# Editing a nanobody against Striga phosphopantothenoylcysteine decarboxylase

The target, phosphopantothenoylcysteine decarboxylase from Striga: MDDVAIQEGERWIVVAACGSDSVRHLRELCEHLRGLGRLGHRPVNVAVVCTKSALQSLNWPPVSARGFKFYTDDELLKSMGPDKLNFPPFFGTLWNQAACLVVAPLSANTMAKVSNGMCDNLLTSFVKSWPCEGELRRPIIFCPDVGEGMWAHPVTQQQVDTLQEWGFVVKPQGSGLMADVEIIARLVGQVMGWND

The starting nanobody (both chains are numbered sequentially): QVQLVESGGGLVQAGGSLRLSCAASGSISGILLVGWYRQAPGKQRELVATIYSYSRLAYADSVKGRFTISRDNAKNTVYLQMNSLKPEDTAVYYCRHLLDIDDDLYTYWGQGTQVTVSS

Folding the sequences together gives this model.
């Protein structure tokens, strides 16, 4: 009710997750990200956008009062169309004001779509419509989870290079699996300049 | 190991200009970002300007339009051109590199260079 605006001093991170085995680590990732609030003594809160397949893999309630906000792709897709300006009010605020977007896990298929500018589902539409204007360009951090075989493929490296060339941060683990959630959280803090 | 050396600071009158340089030595691989930070006395270090990955630039609102970050890849040197300087720009300026090496994150900071802007 009274949380339709971001309070001064609060920092918000949007985490976009689609279905993969690494979604089982999503709660832990969000807890580590919230822990970044100790840096600079300013709260960090997390908003999560999940697909139906990712929801089926979650081990915790989709709604949390502990500094997490949760949105489903059904809720947000209703606002995505030719004339849509109909985001839920607080998500509209996040879309314009959140500190960064973290895509974790990023699947091989979604990486291909994003690197080619497709907008065929919620996540790809998010990436392409993520606001890039403001005091600092708000970064997108991609955390691939594509597996070793697909990671070795030349087209995967081309897609990573494309995202990096556009100025997005890409953080794989060297095997092509999603990086440890603690490392992802440290990366976010360092990219945003919230660390020492 | 990577060592960063800043230079180009000094005393300048309001409205003036300075160009900071940050030369990197040692083995450089896996660059995720390079940037400039500043710290005024009694305040926290704040981000001023960043180059993400290869070429994408971002600036703090307080310096947008006045400061320009650039990089000379051949010399492993990052620059901060500061124009229309104001007394509130007075701070120690630090250069920073964030690297991804062997699946871990490494942050390197320079020792800092003082910029003082007088009225």
């Amino acid at each position: 009710m009274d949380d339709v605006a971001i309070q001064e001093g609060e920092r918000w991170i949007v985490v976009a997750a689609c279905g993969s085995d690494s979604v089982r680590h999503l709660r832990e990732l969000c807890e580590h990200l919230r822990g970044l609030g100790r840096l600079g003594h300013r709260p960090v809160n997390v908003a999560v956008v999940c697909t139906k397949s990712a929801l089926q893999s979650l081990n915790w309630p989709p709604v949390s009062a502990r500094g997490f906000k949760f949105y489903t792709d059904d809720e947000l897709l209703k606002s995505m169309g030719p004339d849509k300006l109909n985001f839920p009010p607080f998500f509209g605020t996040l879309w314009n004001q959140a500190a960064c977007l973290v895509v974790a896990p990023l699947s091989a298929n979604t990486m291909a779509k994003v690197s080619n500018g497709m907008c065929d589902n919620l996540l790809t539409s998010f990436v392409k419509s993520w606001p890039c204007e403001g005091e600092l360009r708000r970064p997108i951090i991609f955390c691939p989870d594509v597996g070793e075989g697909m990671w070795a493929h030349p087209v995967t490296q081309q897609q990573v290079d494309t995202l990096q060339e556009w100025g997005f941060v890409v953080k794989p683990q060297g095997s092509g699996l999603m990086a440890d959630v603690e490392i992802i959280a440290r990366l976010v803090g360092q990219v945003m300049g919230w660390n020492d | 190991q990577v060592q960063l050396v800043e230079s180009g600071g000094g005393l300048v009158q309001a409205g003036g200009s300075l160009r900071l340089s940050c030369a990197a030595s040692g083995s450089i691989s896996g660059i995720l970002l390079v940037g400039w930070y500043r710290q005024a006395p009694g305040k926290q270090r704040e981000l001023v300007a960043t180059i993400y990955s290869y070429s994408r630039l971002a600036y703090a609102d307080s310096v947008k339009g006045r400061f320009t970050i650039s990089r000379d890849n051949a010399k492993n040197t990052v620059y901060l051109q500061m124009n229309s300087l104001k007394p509130e720009d007075t701070a120690v300026y630090y250069c920073r590199h964030l690297l991804d090496i062997d699946d871990d994150l490494y942050t390197y900071w320079g020792q800092g260079t003082q910029v003082t802007v007088s009225s």

Nothing was measured in a lab, so every structure and outcome here is a computed prediction.

1. Swapping in L98F left the nanobody a far weaker binder in the prediction. Leu98, in CDR3, had rested against the target's Gln190, but with phenylalanine the complex could not be modelled reliably. The larger, rigid ring may not have fitted beside that target helix.

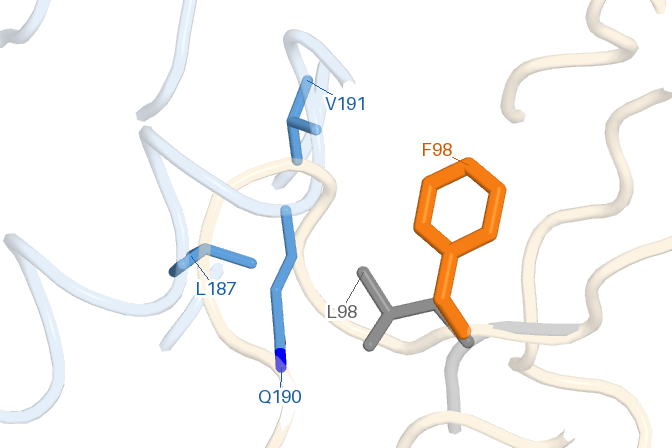
L98F overlaid on the earlier pose near target Leu187, Gln190 and Val191, with the old side chain gray, the new one orange and target residues blue. In every panel, a dashed line is a polar contact in that particular model; the text follows the consensus of the predictions, so the two can differ.

2. Once Y52H and R56E were made in CDR2, the predicted interaction was badly undermined. Tyr52 and Arg56 had both leaned on the target's Gly167, and the variant found no dependable placement. The smaller ring, the reversed charge or both could have been responsible.

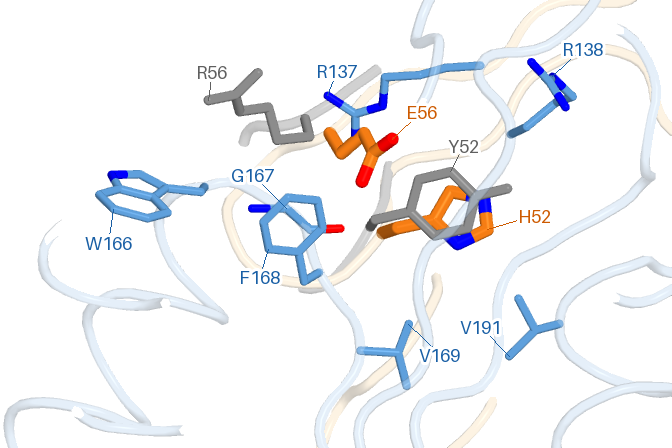
Y52H and R56E overlaid on the earlier pose around target Trp166, Gly167 and Phe168.

3. Taken on its own, Y52W appeared to disfavor predicted binding. Tyrosine had sat against the target's Gly167, while tryptophan left the binding position uncertain. Its double ring may have been too bulky so near the target's backbone.

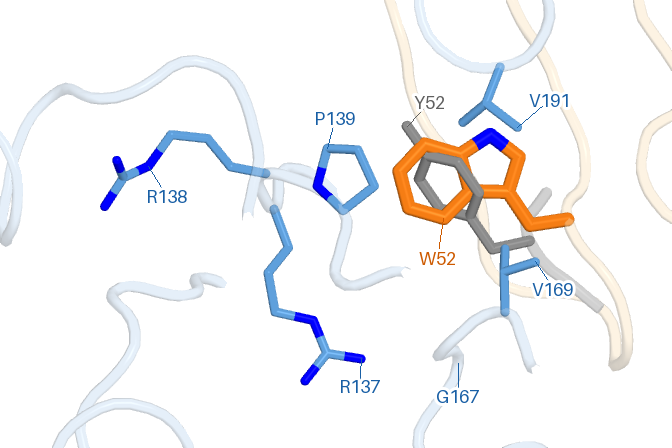
Y52W near target Pro139, Gly167, Val169 and Val191.

4. For Y54R, the prediction was an improvement. Tyr54 in CDR2 had simply lain against the target's Gln164. Arginine kept that contact, added a hydrogen bond to it and formed salt bridges with the target's Asp161 and Glu165, while the binder's Ser53 drew closer too. A long, positive side chain seemed well suited to this acidic helix face, and the variant became the best design so far.

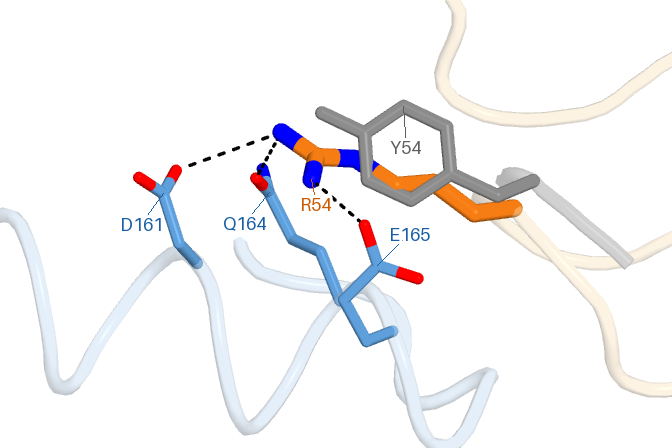
Y54R beside target Asp161, Gln164 and Glu165.

5. Next came I28T in CDR1 with L57K in CDR2, and the predicted call was enhanced binding. Neither position touched the target consistently before or after, and the binder's Arg96 lost some contact with the target's Gln190. The contacts did not explain the gain, and neither edit could be credited alone. Both were carried forward.

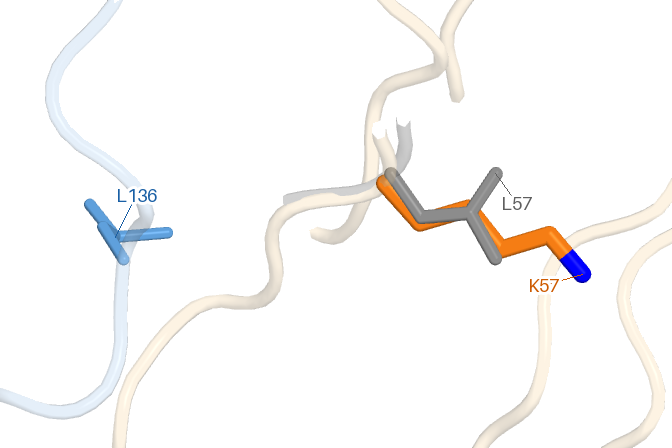
L57K with target Leu136.

6. R56W with Y59E, both in CDR2, was computed to be unfavorable. Arg56 had touched the target's Gly167, and tryptophan spread further, across Cys132, Arg137, Gly167 and Phe168. Glu59 lost tyrosine's faint contact with the target's Glu135 and Leu136. Removing a positive charge and adding a negative one near that glutamate may have outweighed the broader contact, though the edits were not separated.

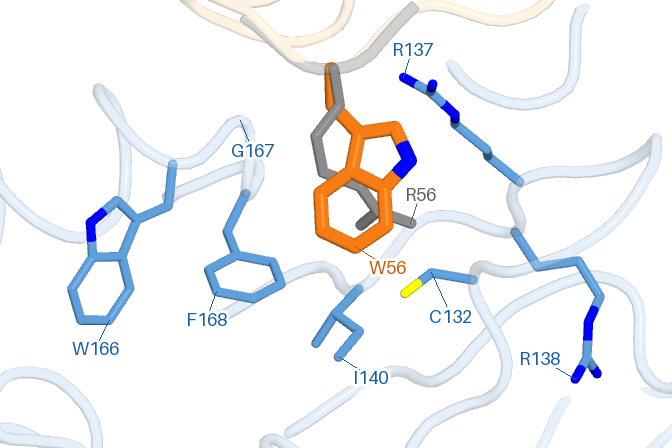
R56W among target Cys132, Arg137, Gly167 and Phe168.

7. Putting D100K and D103G into CDR3 gave a much weaker predicted binder. Asp100 had formed a salt bridge with the target's Lys171, and Asp103 had touched its Gln173 and hydrogen-bonded to Lys171 and Gly174. The variant had no trustworthy placement. Setting lysine against lysine was a plausible cause, although glycine could also have loosened the loop.

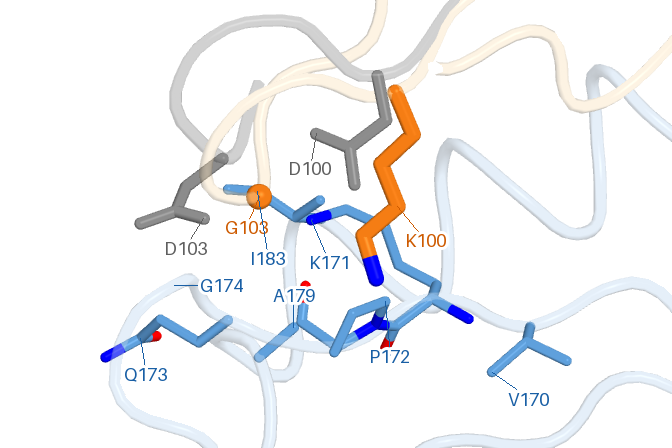
D100K and D103G overlaid on the earlier pose near target Lys171, Gln173 and Gly174.

8. With Y59K in place, the modelled interaction was strengthened. Tyrosine had grazed the target's Glu135 and Leu136, and lysine only brushed its Gly134. The binder's Ser55 and Arg56 actually lost contacts around the target's Gly167. Positive charge near Glu135 might have helped, but no salt bridge appeared to confirm that. This became the best design so far.

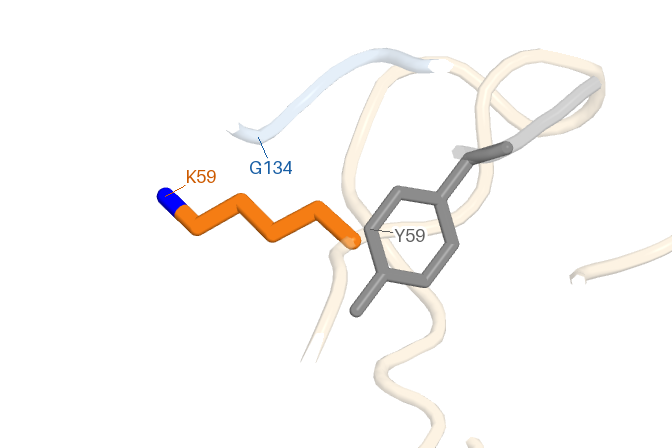
Y59K near target Gly134, with the old binder overlaid on the new pose.

9. Taken together, S55D and D103Y appeared to strongly disfavor predicted binding. Ser55 in CDR2 had skimmed the target from Gln164 to Gly167, whereas aspartate made no lasting contact, perhaps repelled by the target's Glu165. Tyr103 lay along the target's Pro172, Gln173 and Gly174 but lacked aspartate's hydrogen bond to Gly174. The salt bridge from the binder's Asp104 to the target's Arg186 also disappeared. Either edit could have done the damage.

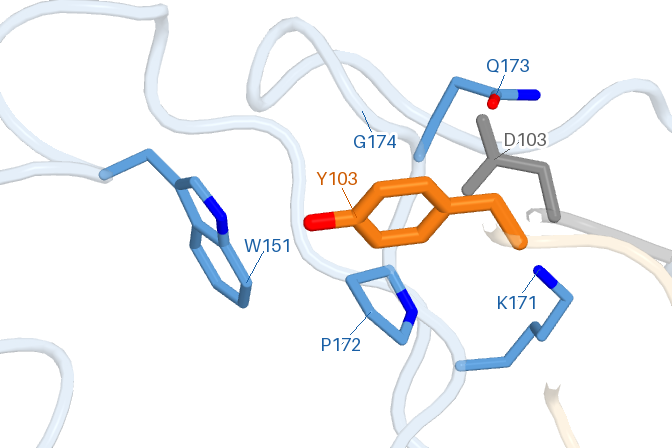
D103Y along target Lys171, Pro172, Gln173 and Gly174.

10. For D100E, the prediction was an impairment. Glutamate kept the salt bridge with the target's Lys171, but the binder's Asp103 lost its hydrogen bond to the backbone of target Gly174. The extra carbon may have nudged CDR3 out of position, suggesting that length mattered here as well as charge.

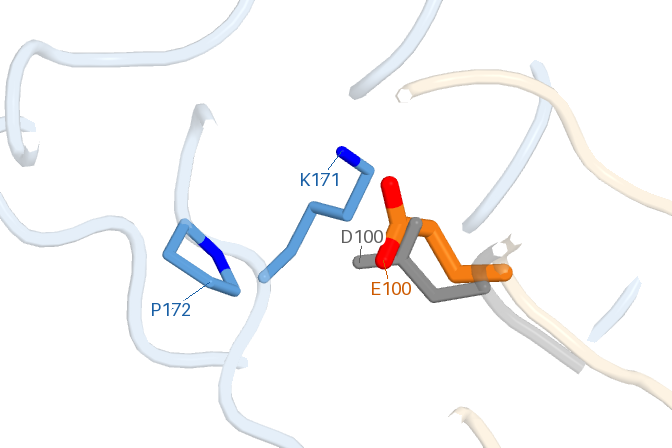
D100E beside target Lys171 and Pro172.

11. The next variant carried L98V, and predicted binding was about the same. Valine only just reached the target's Gln190, where leucine had made firm contact. Set beside the phenylalanine result, this suggested that the position tolerated shrinking better than added bulk. Leucine stayed.

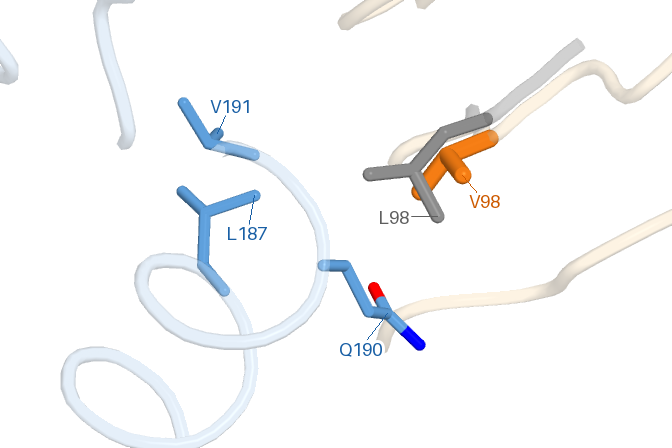
L98V near target Leu187, Gln190 and Val191.

12. D104Y in CDR3 was computed to be highly unfavorable. Aspartate had formed a salt bridge with the target's Arg186, and tyrosine found no stable partner. The binder's Asp103 traded its backbone hydrogen bond to the target's Lys171 for a salt bridge, which apparently could not make up for the lost charge pair.

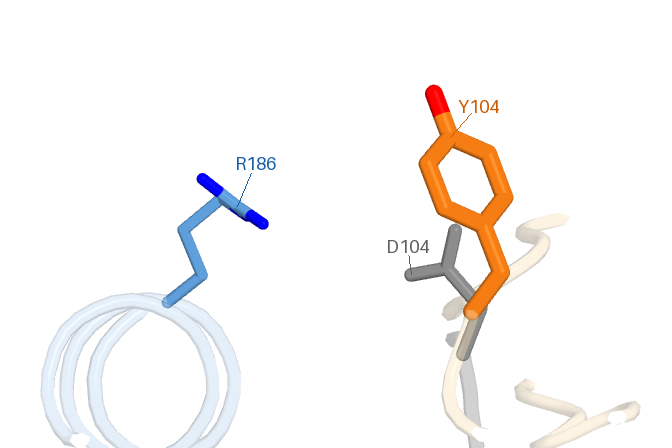
D104Y with target Arg186.

13. Swapping in Y52W, now on the best design so far, left a far weaker predicted binder. Tyr52 by then nestled against the target's Pro139, Val169 and Val191. Tryptophan kept the valines but exchanged Pro139 for Leu136, and the nanobody shifted. The binder's Ser53 and Arg54 lost hydrogen bonds to the backbone of target Phe168 and Gln164, respectively. As before, the ring seemed too large, even though the binder's Arg56 gained a salt bridge with the target's Glu133.

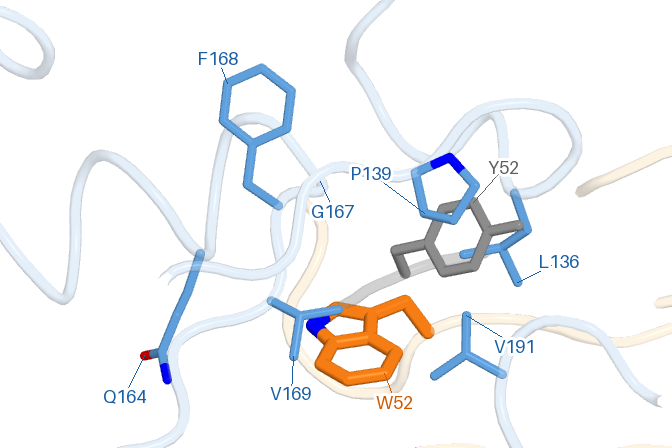
Y52W among target Leu136, Pro139, Val169 and Val191.

14. After R96K and D103E were made in CDR3, the predicted interaction was roughly preserved. Lys96 kept arginine's hydrogen bond to the backbone of the target's Gln190 and added one to its side chain. Glu103 still bonded to the target's Gly174 but let go of Lys171 and Gln173. The nanobody shifted, and gains and losses may have balanced. Neither edit was kept.

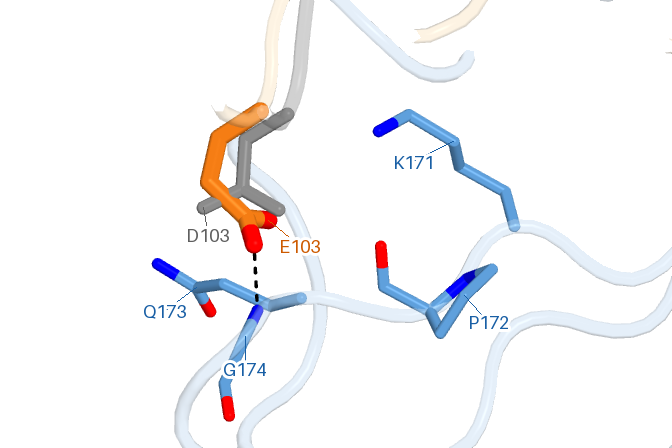
D103E beside target Lys171, Pro172, Gln173 and Gly174.

15. By itself, S53G appeared neutral for predicted binding. Serine had touched the target's Gln164 and Gly167 and hydrogen-bonded to the backbone of its Phe168, while glycine made only glancing contacts. Those serine contacts apparently contributed less than their appearance suggested. The edit was not carried forward.

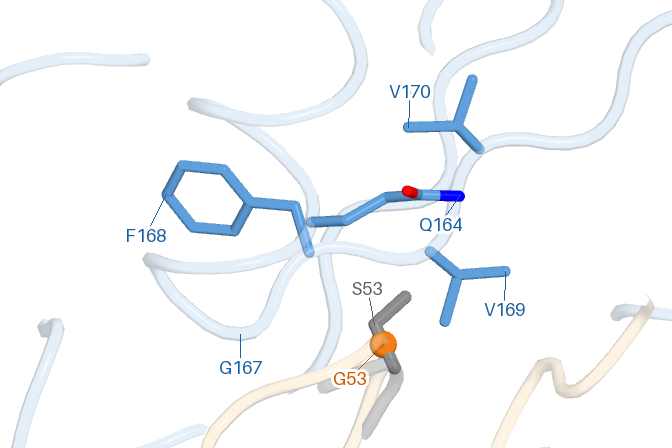
S53G near target Gln164, Gly167, Phe168 and Val169.

16. For R54H, the prediction was a large impairment. Arginine had formed a salt bridge with the target's Asp161 and lain along its Gln164 and Glu165. Histidine held none of them, and the nanobody moved. Shorter and mostly uncharged, it probably could not replace arginine's reach and charge, just as the original tyrosine had fallen short.

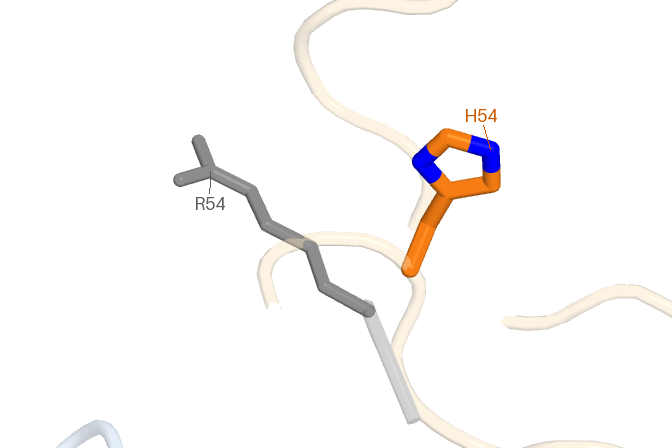
R54H, with the old binder overlaid on the new pose and no target residue close enough to draw.

17. Then came D100Y, and the predicted call was sharply reduced binding. Tyrosine lay against the target's Lys171 and Pro172 but could not form aspartate's salt bridge. The binder's Asp103 and Arg54 also lost backbone hydrogen bonds. Extra surface contact seemed a poor substitute for a short acidic side chain.

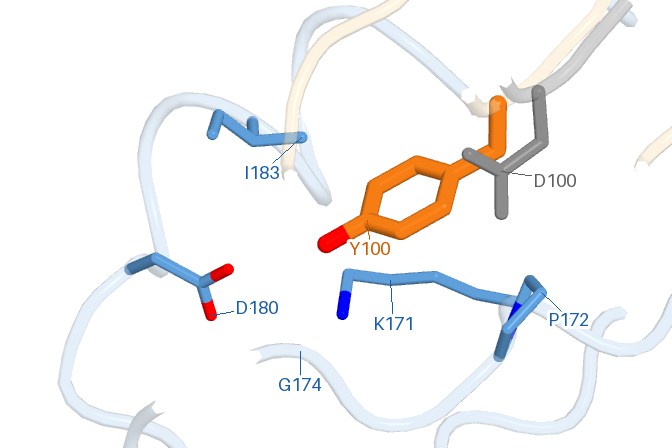
D100Y beside target Lys171 and Pro172.

The best design overall was variant 8, carrying I28T, Y54R, L57K and Y59K. Its interface was modelled with confidence, and it was predicted to bind far better than the starting nanobody.

Its sequence: QVQLVESGGGLVQAGGSLRLSCAASGSTSGILLVGWYRQAPGKQRELVATIYSRSRKAKADSVKGRFTISRDNAKNTVYLQMNSLKPEDTAVYYCRHLLDIDDDLYTYWGQGTQVTVSS

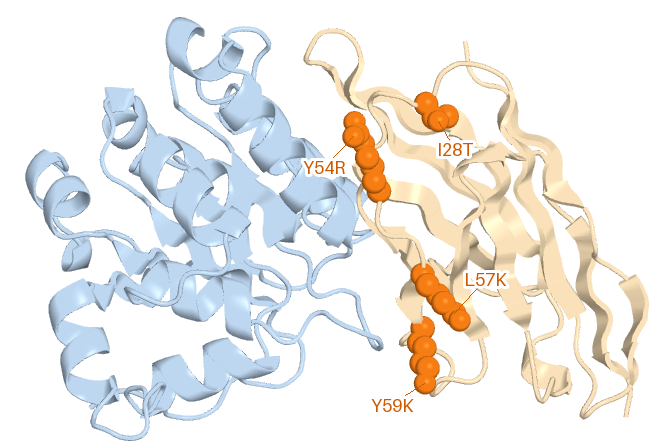
The final complex, with the target pale blue, the binder pale orange and the side chains that differ from the start as orange spheres.

The predictions favored a binder that matched the target's charges. That meant arginine at position 54 for the acidic helix around target Asp161 and Glu165, aspartate at 100 for target Lys171, and aspartate at 104 for target Arg186. The binder's Asp103 and Arg96 added hydrogen bonds to the backbone of target Gly174 and Gln190, and tolerated a joint swap that preserved their charges.

Hydrophobic contact came from the binder's Tyr52 against target Pro139, Val169 and Val191, and from its Leu33 and Leu105, neither of which was varied, against Val191 and the Ile183 to Leu187 stretch. Leucine or valine suited position 98, and serine or glycine suited 53. Lysine at 59 and the Thr28 and Lys57 pair were favored for reasons the contacts left unclear.

The predictions argued against extra bulk at 52 or 98, lengthening Asp100, and giving up the charge at 54, 100 or 104. Every variant that added an acid to CDR2 also fared worse, though each carried a second edit.